# Editing a nanobody against an actinomycete ABM domain-containing protein

The target, an ABM domain-containing protein from Actinomycetes: MSVIVSVKIFGDTNVFTRSLEERADEYREISGRGRAQGAIHHQFAVGDGFILVIDEWESAAAFEKFFSDPELNAFIGSVGGDPNAAPEITVGESIDSPDKF

The starting binder, a nanobody (VHH): DVQLVESGGGLVQAGGSLRLSCAASGFTGRLLFEYWGRQAPGKGREWVSGINGDSGITAYASSVKGRFTISRDNAKNTLYLQMNNLKPEDTALYYCARQDMDNDDSKTYWGQGTQVTVSS

Here is the predicted structure of the unmutated complex.
Amino acid sequence: MSVIVSVKIFGDTNVFTRSLEERADEYREISGRGRAQGAIHHQFAVGDGFILVIDEWESAAAFEKFFSDPELNAFIGSVGGDPNAAPEITVGESIDSPDKF
Amino acid sequence: DVQLVESGGGLVQAGGSLRLSCAASGFTGRLLFEYWGRQAPGKGREWVSGINGDSGITAYASSVKGRFTISRDNAKNTLYLQMNNLKPEDTALYYCARQDMDNDDSKTYWGQGTQVTVSS
Repeated sequence: MSVIVSVKIFGDTNVFTRSLEERADEYREISGRGRAQGAIHHQFAVGDGFILVIDEWESAAAFEKFFSDPELNAFIGSVGGDPNAAPEITVGESIDSPDKF
Repeated sequence: DVQLVESGGGLVQAGGSLRLSCAASGFTGRLLFEYWGRQAPGKGREWVSGINGDSGITAYASSVKGRFTISRDNAKNTLYLQMNNLKPEDTALYYCARQDMDNDDSKTYWGQGTQVTVSS
């Protein structure tokens, strides 16, 4: 059963959004590693003072192993992540529903 | 009750070495990673070095790479930071932090810190 993962990353969203253009190759390398380790879907949303990451992964264990990489956490800080506010993570098992699309 | 307790700070001359320890107790969640941070007077917190929960993969801030080594003793549930070739700019309050998965949500904990002062 796949899982849906939400990661709320507090920080400077202007630094983050500029980094999407300025550091695009690093984002592609990170997502490539994630896909190789079981990531199925990955997208960002931006809010007031945070980035929301919405992923689907083959398993919670695959996500946890990938997210435990300290180089990923260093990267988050370098693109605007607030070192005083750790990311907030919630994981749920993906389920079918009649309204899914 | 969960605790993270740092020790090993002190006053040292430039070029010297210190080894910091962070003893963890009372945690029941699945360890994602641990890290050392530091806060110099008048500055924000700076991430220094991290290690994953399996104690195999490490990363370092560029300012400390090659001089500092993070490690973990799983039997003692203790995180270490070996600091070599210390510089005055390494002067800071050093604290450990830990992020766990507790069921389906993350939780993050910080220690109170241990002072490192590097004199020229």

The site on the target combines a largely helical stretch, E64 to A74, with a loop that leads into the strand E88 to V91. The binder's CDR1 and CDR2 loops face the helical part, while CDR3 pairs with the strand. Numbering is sequential along each chain and follows no antibody scheme.

All structures and outcomes here are computed predictions, not measurements. Each variant is made from the incumbent, the best design so far, and compared with it.

## 1. What does S106T do in CDR3?

It underperforms badly in silico. Binder S106 hydrogen-bonds to the backbone of target P87 and I89 and rests against I89. With threonine, no reliable binding arrangement emerges, perhaps because the extra methyl crowds the closely paired backbones.

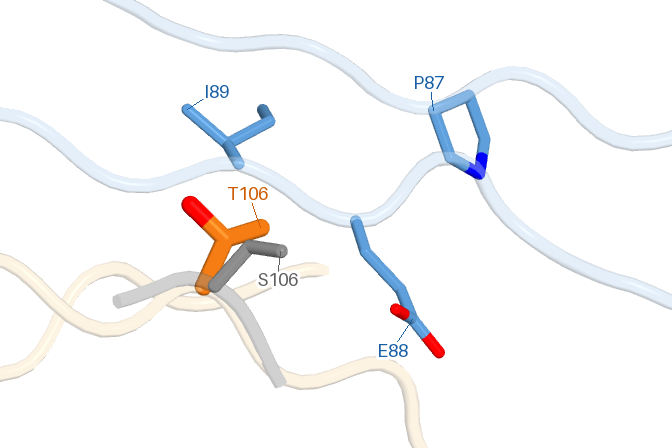
S106T overlaid on the incumbent's pose, with the old side chain gray, the new one orange and target P87, E88 and I89 blue. Dashes in these pictures mark polar contacts in a single prediction; the description keeps to bonds found in a majority of the models.

## 2. How does N52W fare in CDR2?

This variant is a far poorer predicted binder. Binder N52 lies against target S68, and the tryptophan version cannot be placed with confidence. A large ring system may not fit where a small amide does.

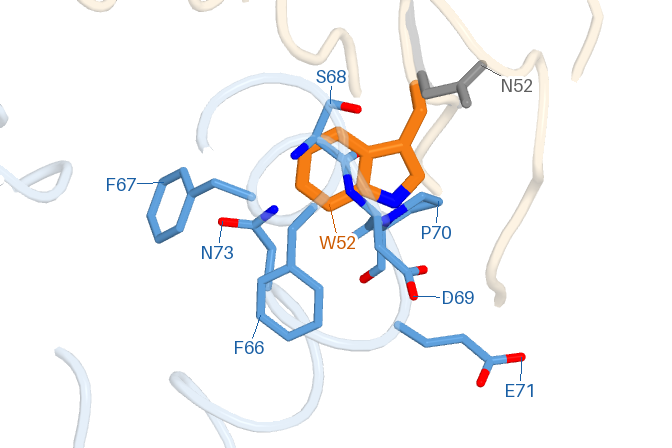
N52W laid onto the incumbent's pose, beside target F66 to E71 and N73.

## 3. What follows from D104V in CDR3?

The predicted effect is strongly negative, and the binding mode becomes uncertain. Binder D104 makes a backbone-to-backbone hydrogen bond with target V91. Valine could in principle make the same bond, so that contact does not explain the loss.

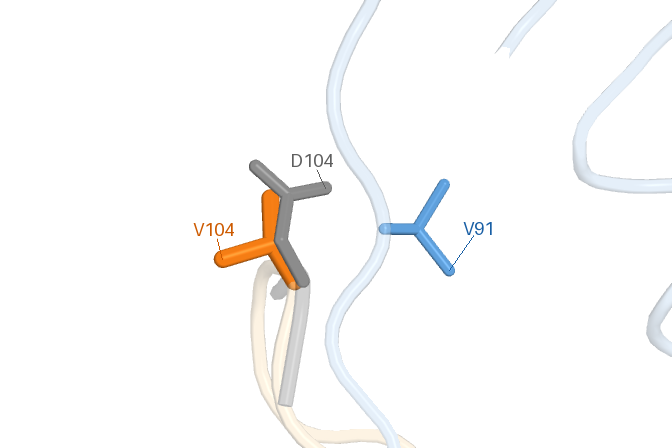
D104V superimposed on the incumbent's pose, next to target V91.

## 4. Does T58Y in CDR2 change the prediction?

By the model, the variant is much less likely to bind. Binder T58 only grazes target P70 and E71, yet tyrosine leaves no dependable pose. Its bulk may disturb the neighboring binder residues that sit against P70.

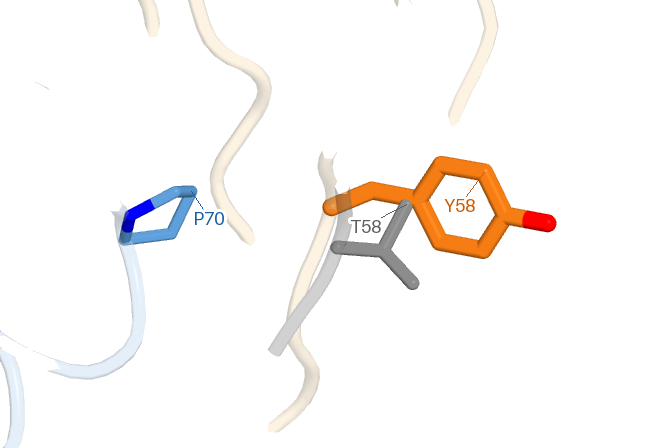
T58Y beside target P70.

## 5. How does F33L/S106L compare?

The pair is predicted to destabilize the complex severely. In the incumbent, CDR1's F33 leans on target N73 and CDR3's S106 bonds to the target backbone; the variant's contacts are unresolved. Crowding at 106 would agree with S106T, but the two edits cannot be separated.

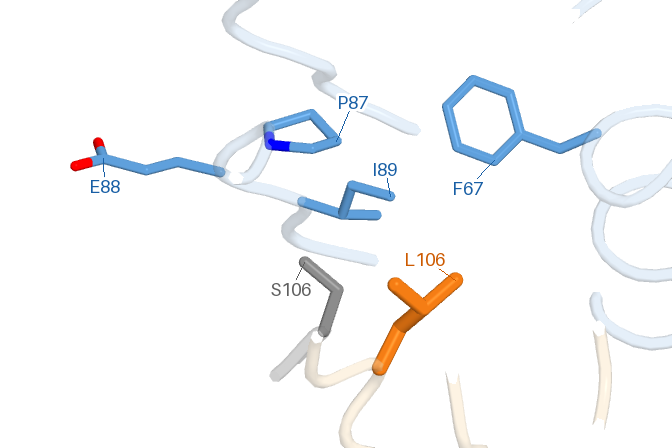
The S106L edit among target F67, P87, E88 and I89.

## 6. What happens with S106V?

It underperforms by a wide margin in silico, with no trustworthy placement. Valine is branched like threonine and has no hydroxyl to offer the target backbone at P87 and I89. Since threonine keeps a hydroxyl and also fares badly, bulk is the likelier shared cause.

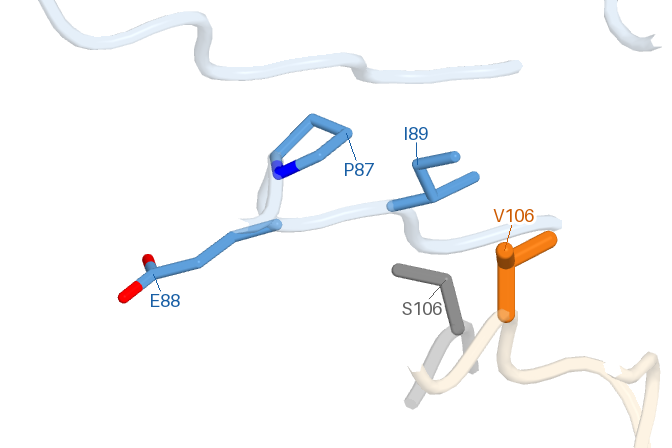
S106V facing target P87, E88 and I89.

## 7. What does M101L/D105F do to CDR3?

The result is a much poorer predicted binder, whose position on the target is unclear. Binder M101 spans target E64 and I89, while binder D105 hydrogen-bonds to target T90. Leucine has less reach than methionine, and phenylalanine's side chain cannot make that bond. Either change could be responsible.

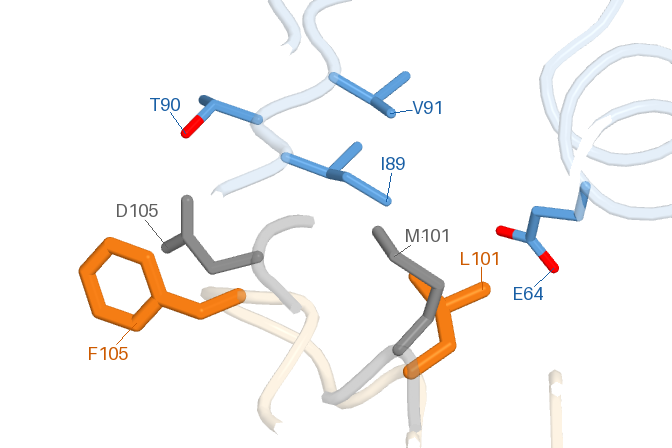
M101L/D105F overlaid on the incumbent's pose, with target E64, I89, T90 and V91.

## 8. Where does I57L/S106T rank?

Its predicted effect is heavily negative, and no convincing complex forms. Binder I57, in CDR2, lies against target P70, and leucine reshapes that hydrophobic side chain. S106T alone already causes a large loss, so this shows only that I57L does not rescue it.

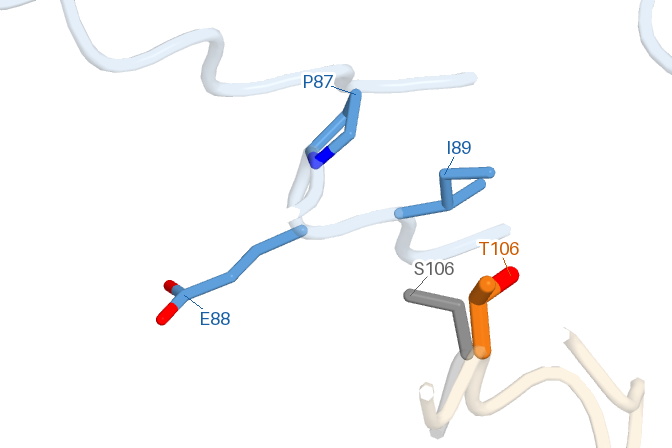
The S106T edit laid onto the incumbent's pose, near target P87, E88 and I89.

## 9. How does the model treat S106D?

It finds the variant far less likely to bind and settles on no clear pose. Serine's hydroxyl can donate a hydrogen bond to the target's backbone carbonyls. Aspartate is larger, normally cannot donate, and would probably bury a negative charge beside those oxygens.

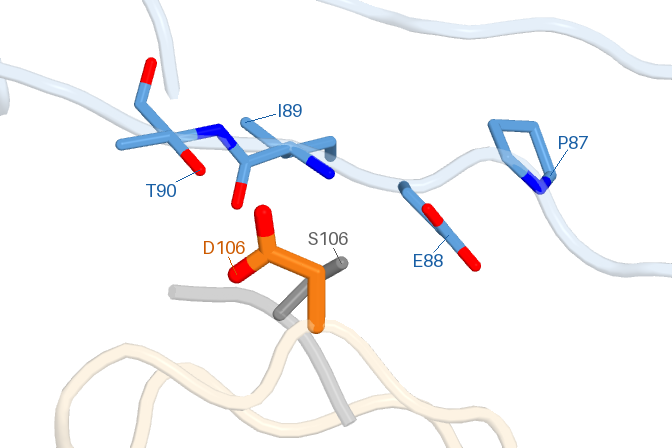
S106D superimposed on the incumbent's pose, along target P87 to T90.

## 10. What comes of R30K/Q99R?

These edits are predicted to destabilize the complex greatly, leaving its geometry in doubt. Binder R30, in CDR1, forms a salt bridge with target E64, and Q99, in CDR3, hydrogen-bonds to the backbone of target P87. Lysine keeps the charge at 30 with less reach, while arginine adds bulk and charge at 99. Neither effect is isolated.

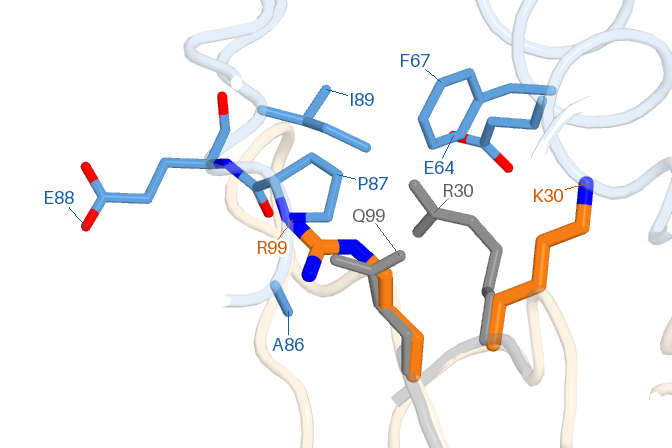
R30K/Q99R overlaid on the incumbent's pose, with target E64, F67 and A86 to I89.

## 11. How does S106R fare?

It makes a far poorer predicted binder, with no credible pose. Serine's snug contacts with target P87 and I89 seem to leave no room for arginine. Polar, hydrophobic, acidic and basic replacements all fare badly here, and all are larger than serine, which points to a size limit.

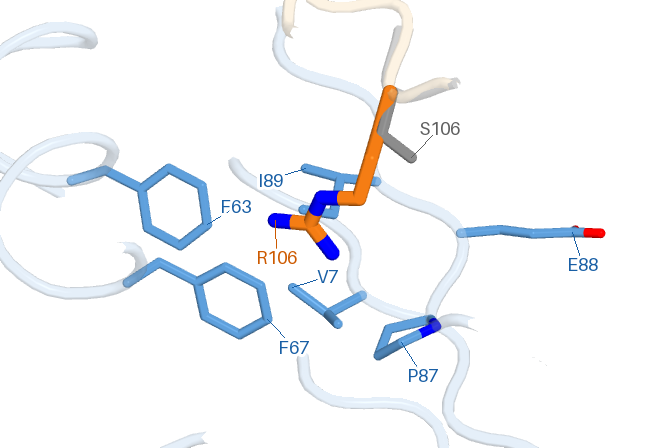
S106R laid onto the incumbent's pose, among target V7, F63, F67 and P87 to I89.

## 12. What is the effect of N52M?

The variant sharply underperforms in silico, so the starting design remains the incumbent. No reliable contacts replace those of binder N52 with target S68. Methionine is more flexible than tryptophan, but both are larger and less polar than asparagine, suggesting that this spot suits a compact polar residue.

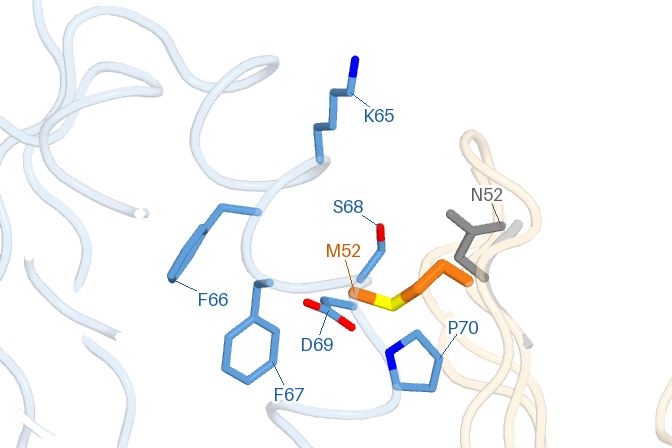
N52M superimposed on the incumbent's pose, beside target K65 to P70.

## 13. What does I57K do in CDR2?

It is predicted to stabilize the complex greatly, and the variant becomes the incumbent. Isoleucine offers only packing against target P70. Lysine keeps that packing and adds a salt bridge with target D69. The gain probably comes from pairing a hydrocarbon stem, suited to proline, with a positive tip that reaches the acid.

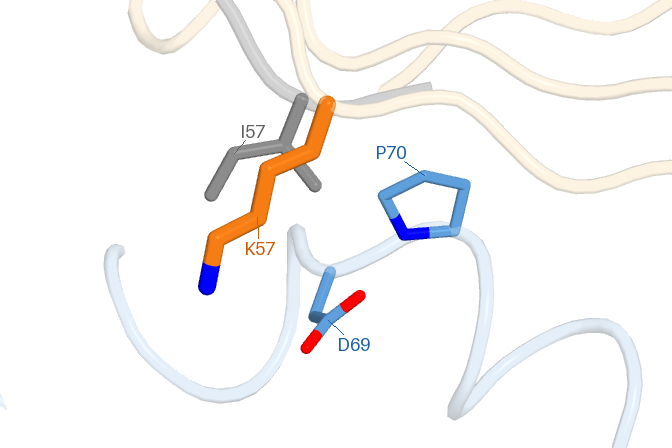
I57K beside target D69 and P70.

## 14. How does R30K/A59G compare?

By the model, it is much less likely to bind, and its placement is unreliable. Glycine removes the methyl that binder A59, in CDR2, sets against target P70 and E71, while lysine may alter the salt bridge to target E64. R30K appears in two poor variants but never alone, so its share is unknown.

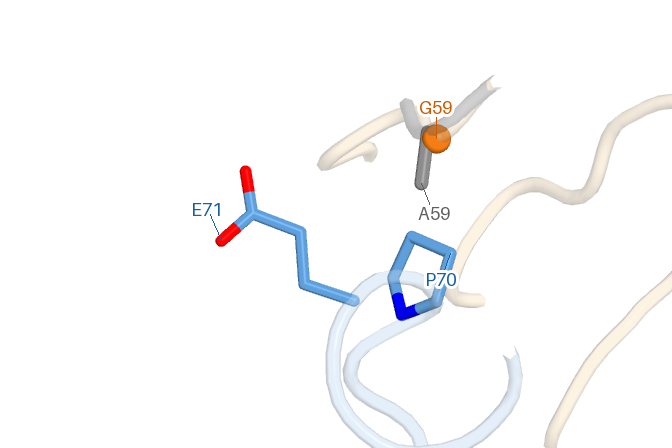
The A59G edit overlaid on the incumbent's pose, near target P70 and E71.

## 15. What happens with K57S?

The predicted effect is strongly negative, with no well-defined complex. Serine is uncharged and short, so it cannot keep the salt bridge to target D69 and probably gives up the packing against P70 too. K57 stays.

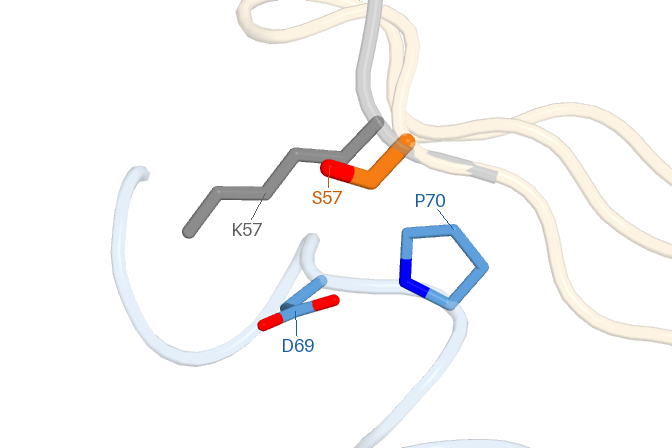
K57S next to target D69 and P70.

## 16. Where does G56D/D105E rank?

It outperforms the incumbent in silico, and both edits are carried forward. In CDR2, G56 has no steady target contact, while D56 brushes target K65. In CDR3, D105's hydrogen bond to target T90 gives way to glancing contact between E105 and target I89 and T90.

Elsewhere, binder D54 gains a salt bridge with target K65, binder D104 settles against target V91, and binder N52 trades a hydrogen bond to the backbone of target S68 for packing. Binder F33 and R45 lose their packing with target F67 and N84, respectively. The benefit may therefore be indirect, and neither edit can be credited alone.

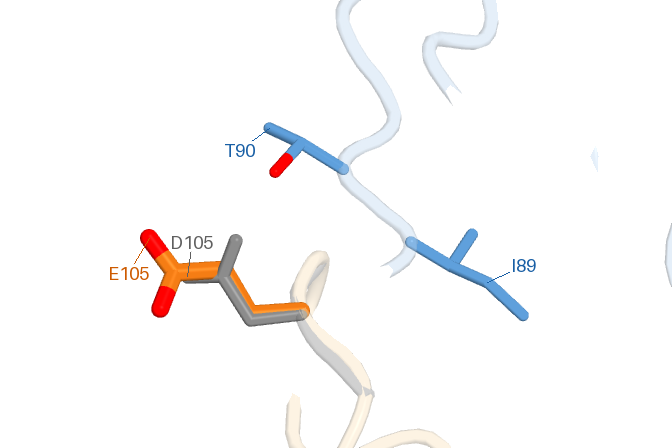
The D105E edit beside target I89 and T90.

## 17. What follows from D104G?

Predicted binding is essentially unchanged, and the incumbent keeps D104. Glycine preserves the backbone hydrogen bond with target V91 but loses the packing there, while binder L32 gains contact with target S68. The aspartate side chain appears dispensable in this design, so the earlier loss with D104V may reflect valine's branched shape.

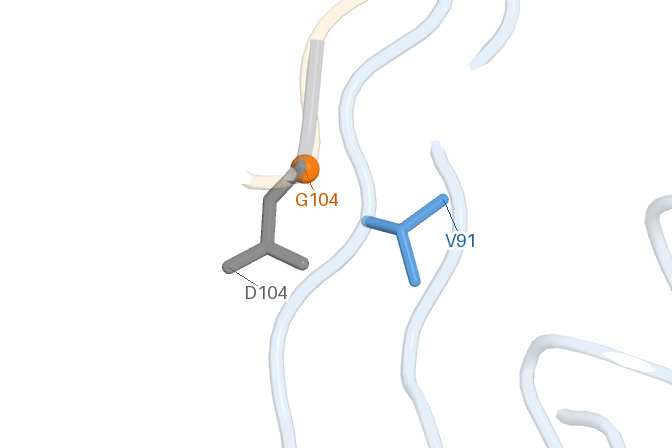
D104G next to target V91.

## 18. Does D54E in CDR2 change the prediction?

The variant performs about the same in silico and is not kept. Either acid forms the salt bridge with target K65, and binder R45 regains its packing against target N84. The flexible lysine apparently accommodates both side-chain lengths.

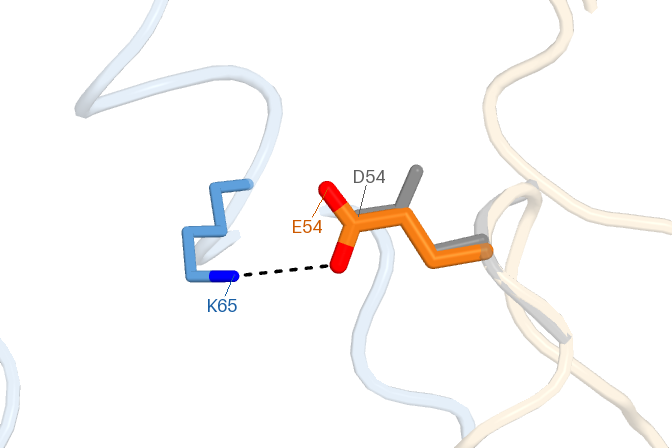
D54E facing target K65.

## 19. How does F33A fare in CDR1?

It is a better predicted binder and becomes the incumbent. Binder F33 rests on target N73, whereas alanine only skims target S68. Binder L32 gains packing against target S68, as does framework R45 against target N84, while framework W47 loses a hydrogen bond to target N73. Removing the ring may let its neighbors seat more closely. The ring is evidently not required here, which makes S106L the likelier problem in F33L/S106L.

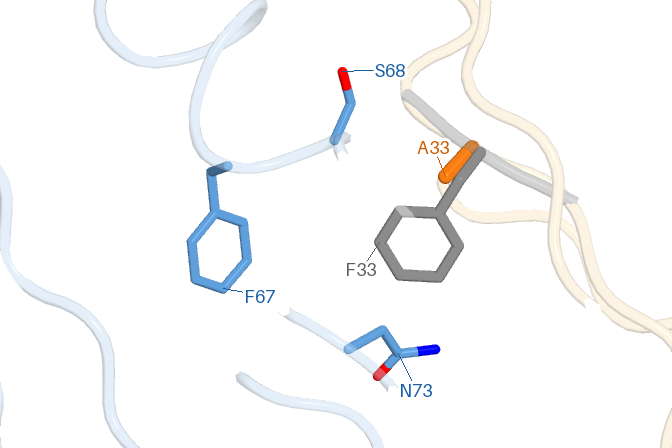
F33A among target F67, S68 and N73.

## The resulting design

The best design overall carries F33A/G56D/I57K/D105E and far outperforms the start in silico: DVQLVESGGGLVQAGGSLRLSCAASGFTGRLLAEYWGRQAPGKGREWVSGINGDSDKTAYASSVKGRFTISRDNAKNTLYLQMNNLKPEDTALYYCARQDMDNDESKTYWGQGTQVTVSS

Its interface is predicted with confidence, and in it binder D56 joins D54 in forming salt bridges with target K65.

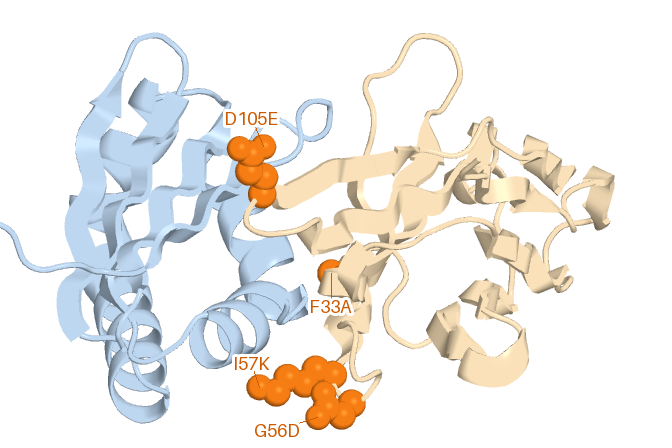
The whole final complex, with the target pale blue, the binder pale orange and the side chains of F33A/G56D/I57K/D105E as orange spheres.

## What does this target want from a binder?

Along the target's strand, the predictions favor close backbone pairing, from binder S106 to target I89 and from binder position 104 to target V91. Serine is preferred at 106 over every larger residue tried, while 104 accepts aspartate or glycine. Binder Q99, M101 and T108 flank this pairing with contacts to target P87, I89 and A86, respectively.

Across the helical stretch, the predictions favor complementary charges. The clearest case is lysine at binder 57, which both covers target P70 and reaches target D69. Binder R30 pairs with target E64, and acids at binder 54 and 56 meet target K65, with either aspartate or glutamate serving at 54. Compact binder residues fill out this face: asparagine at 52 and alanine at 33 and 59.

The predictions argue against enlarging binder S106, placing large hydrophobic residues at 52, using tyrosine at 58 or valine at 104, and shortening K57 to serine.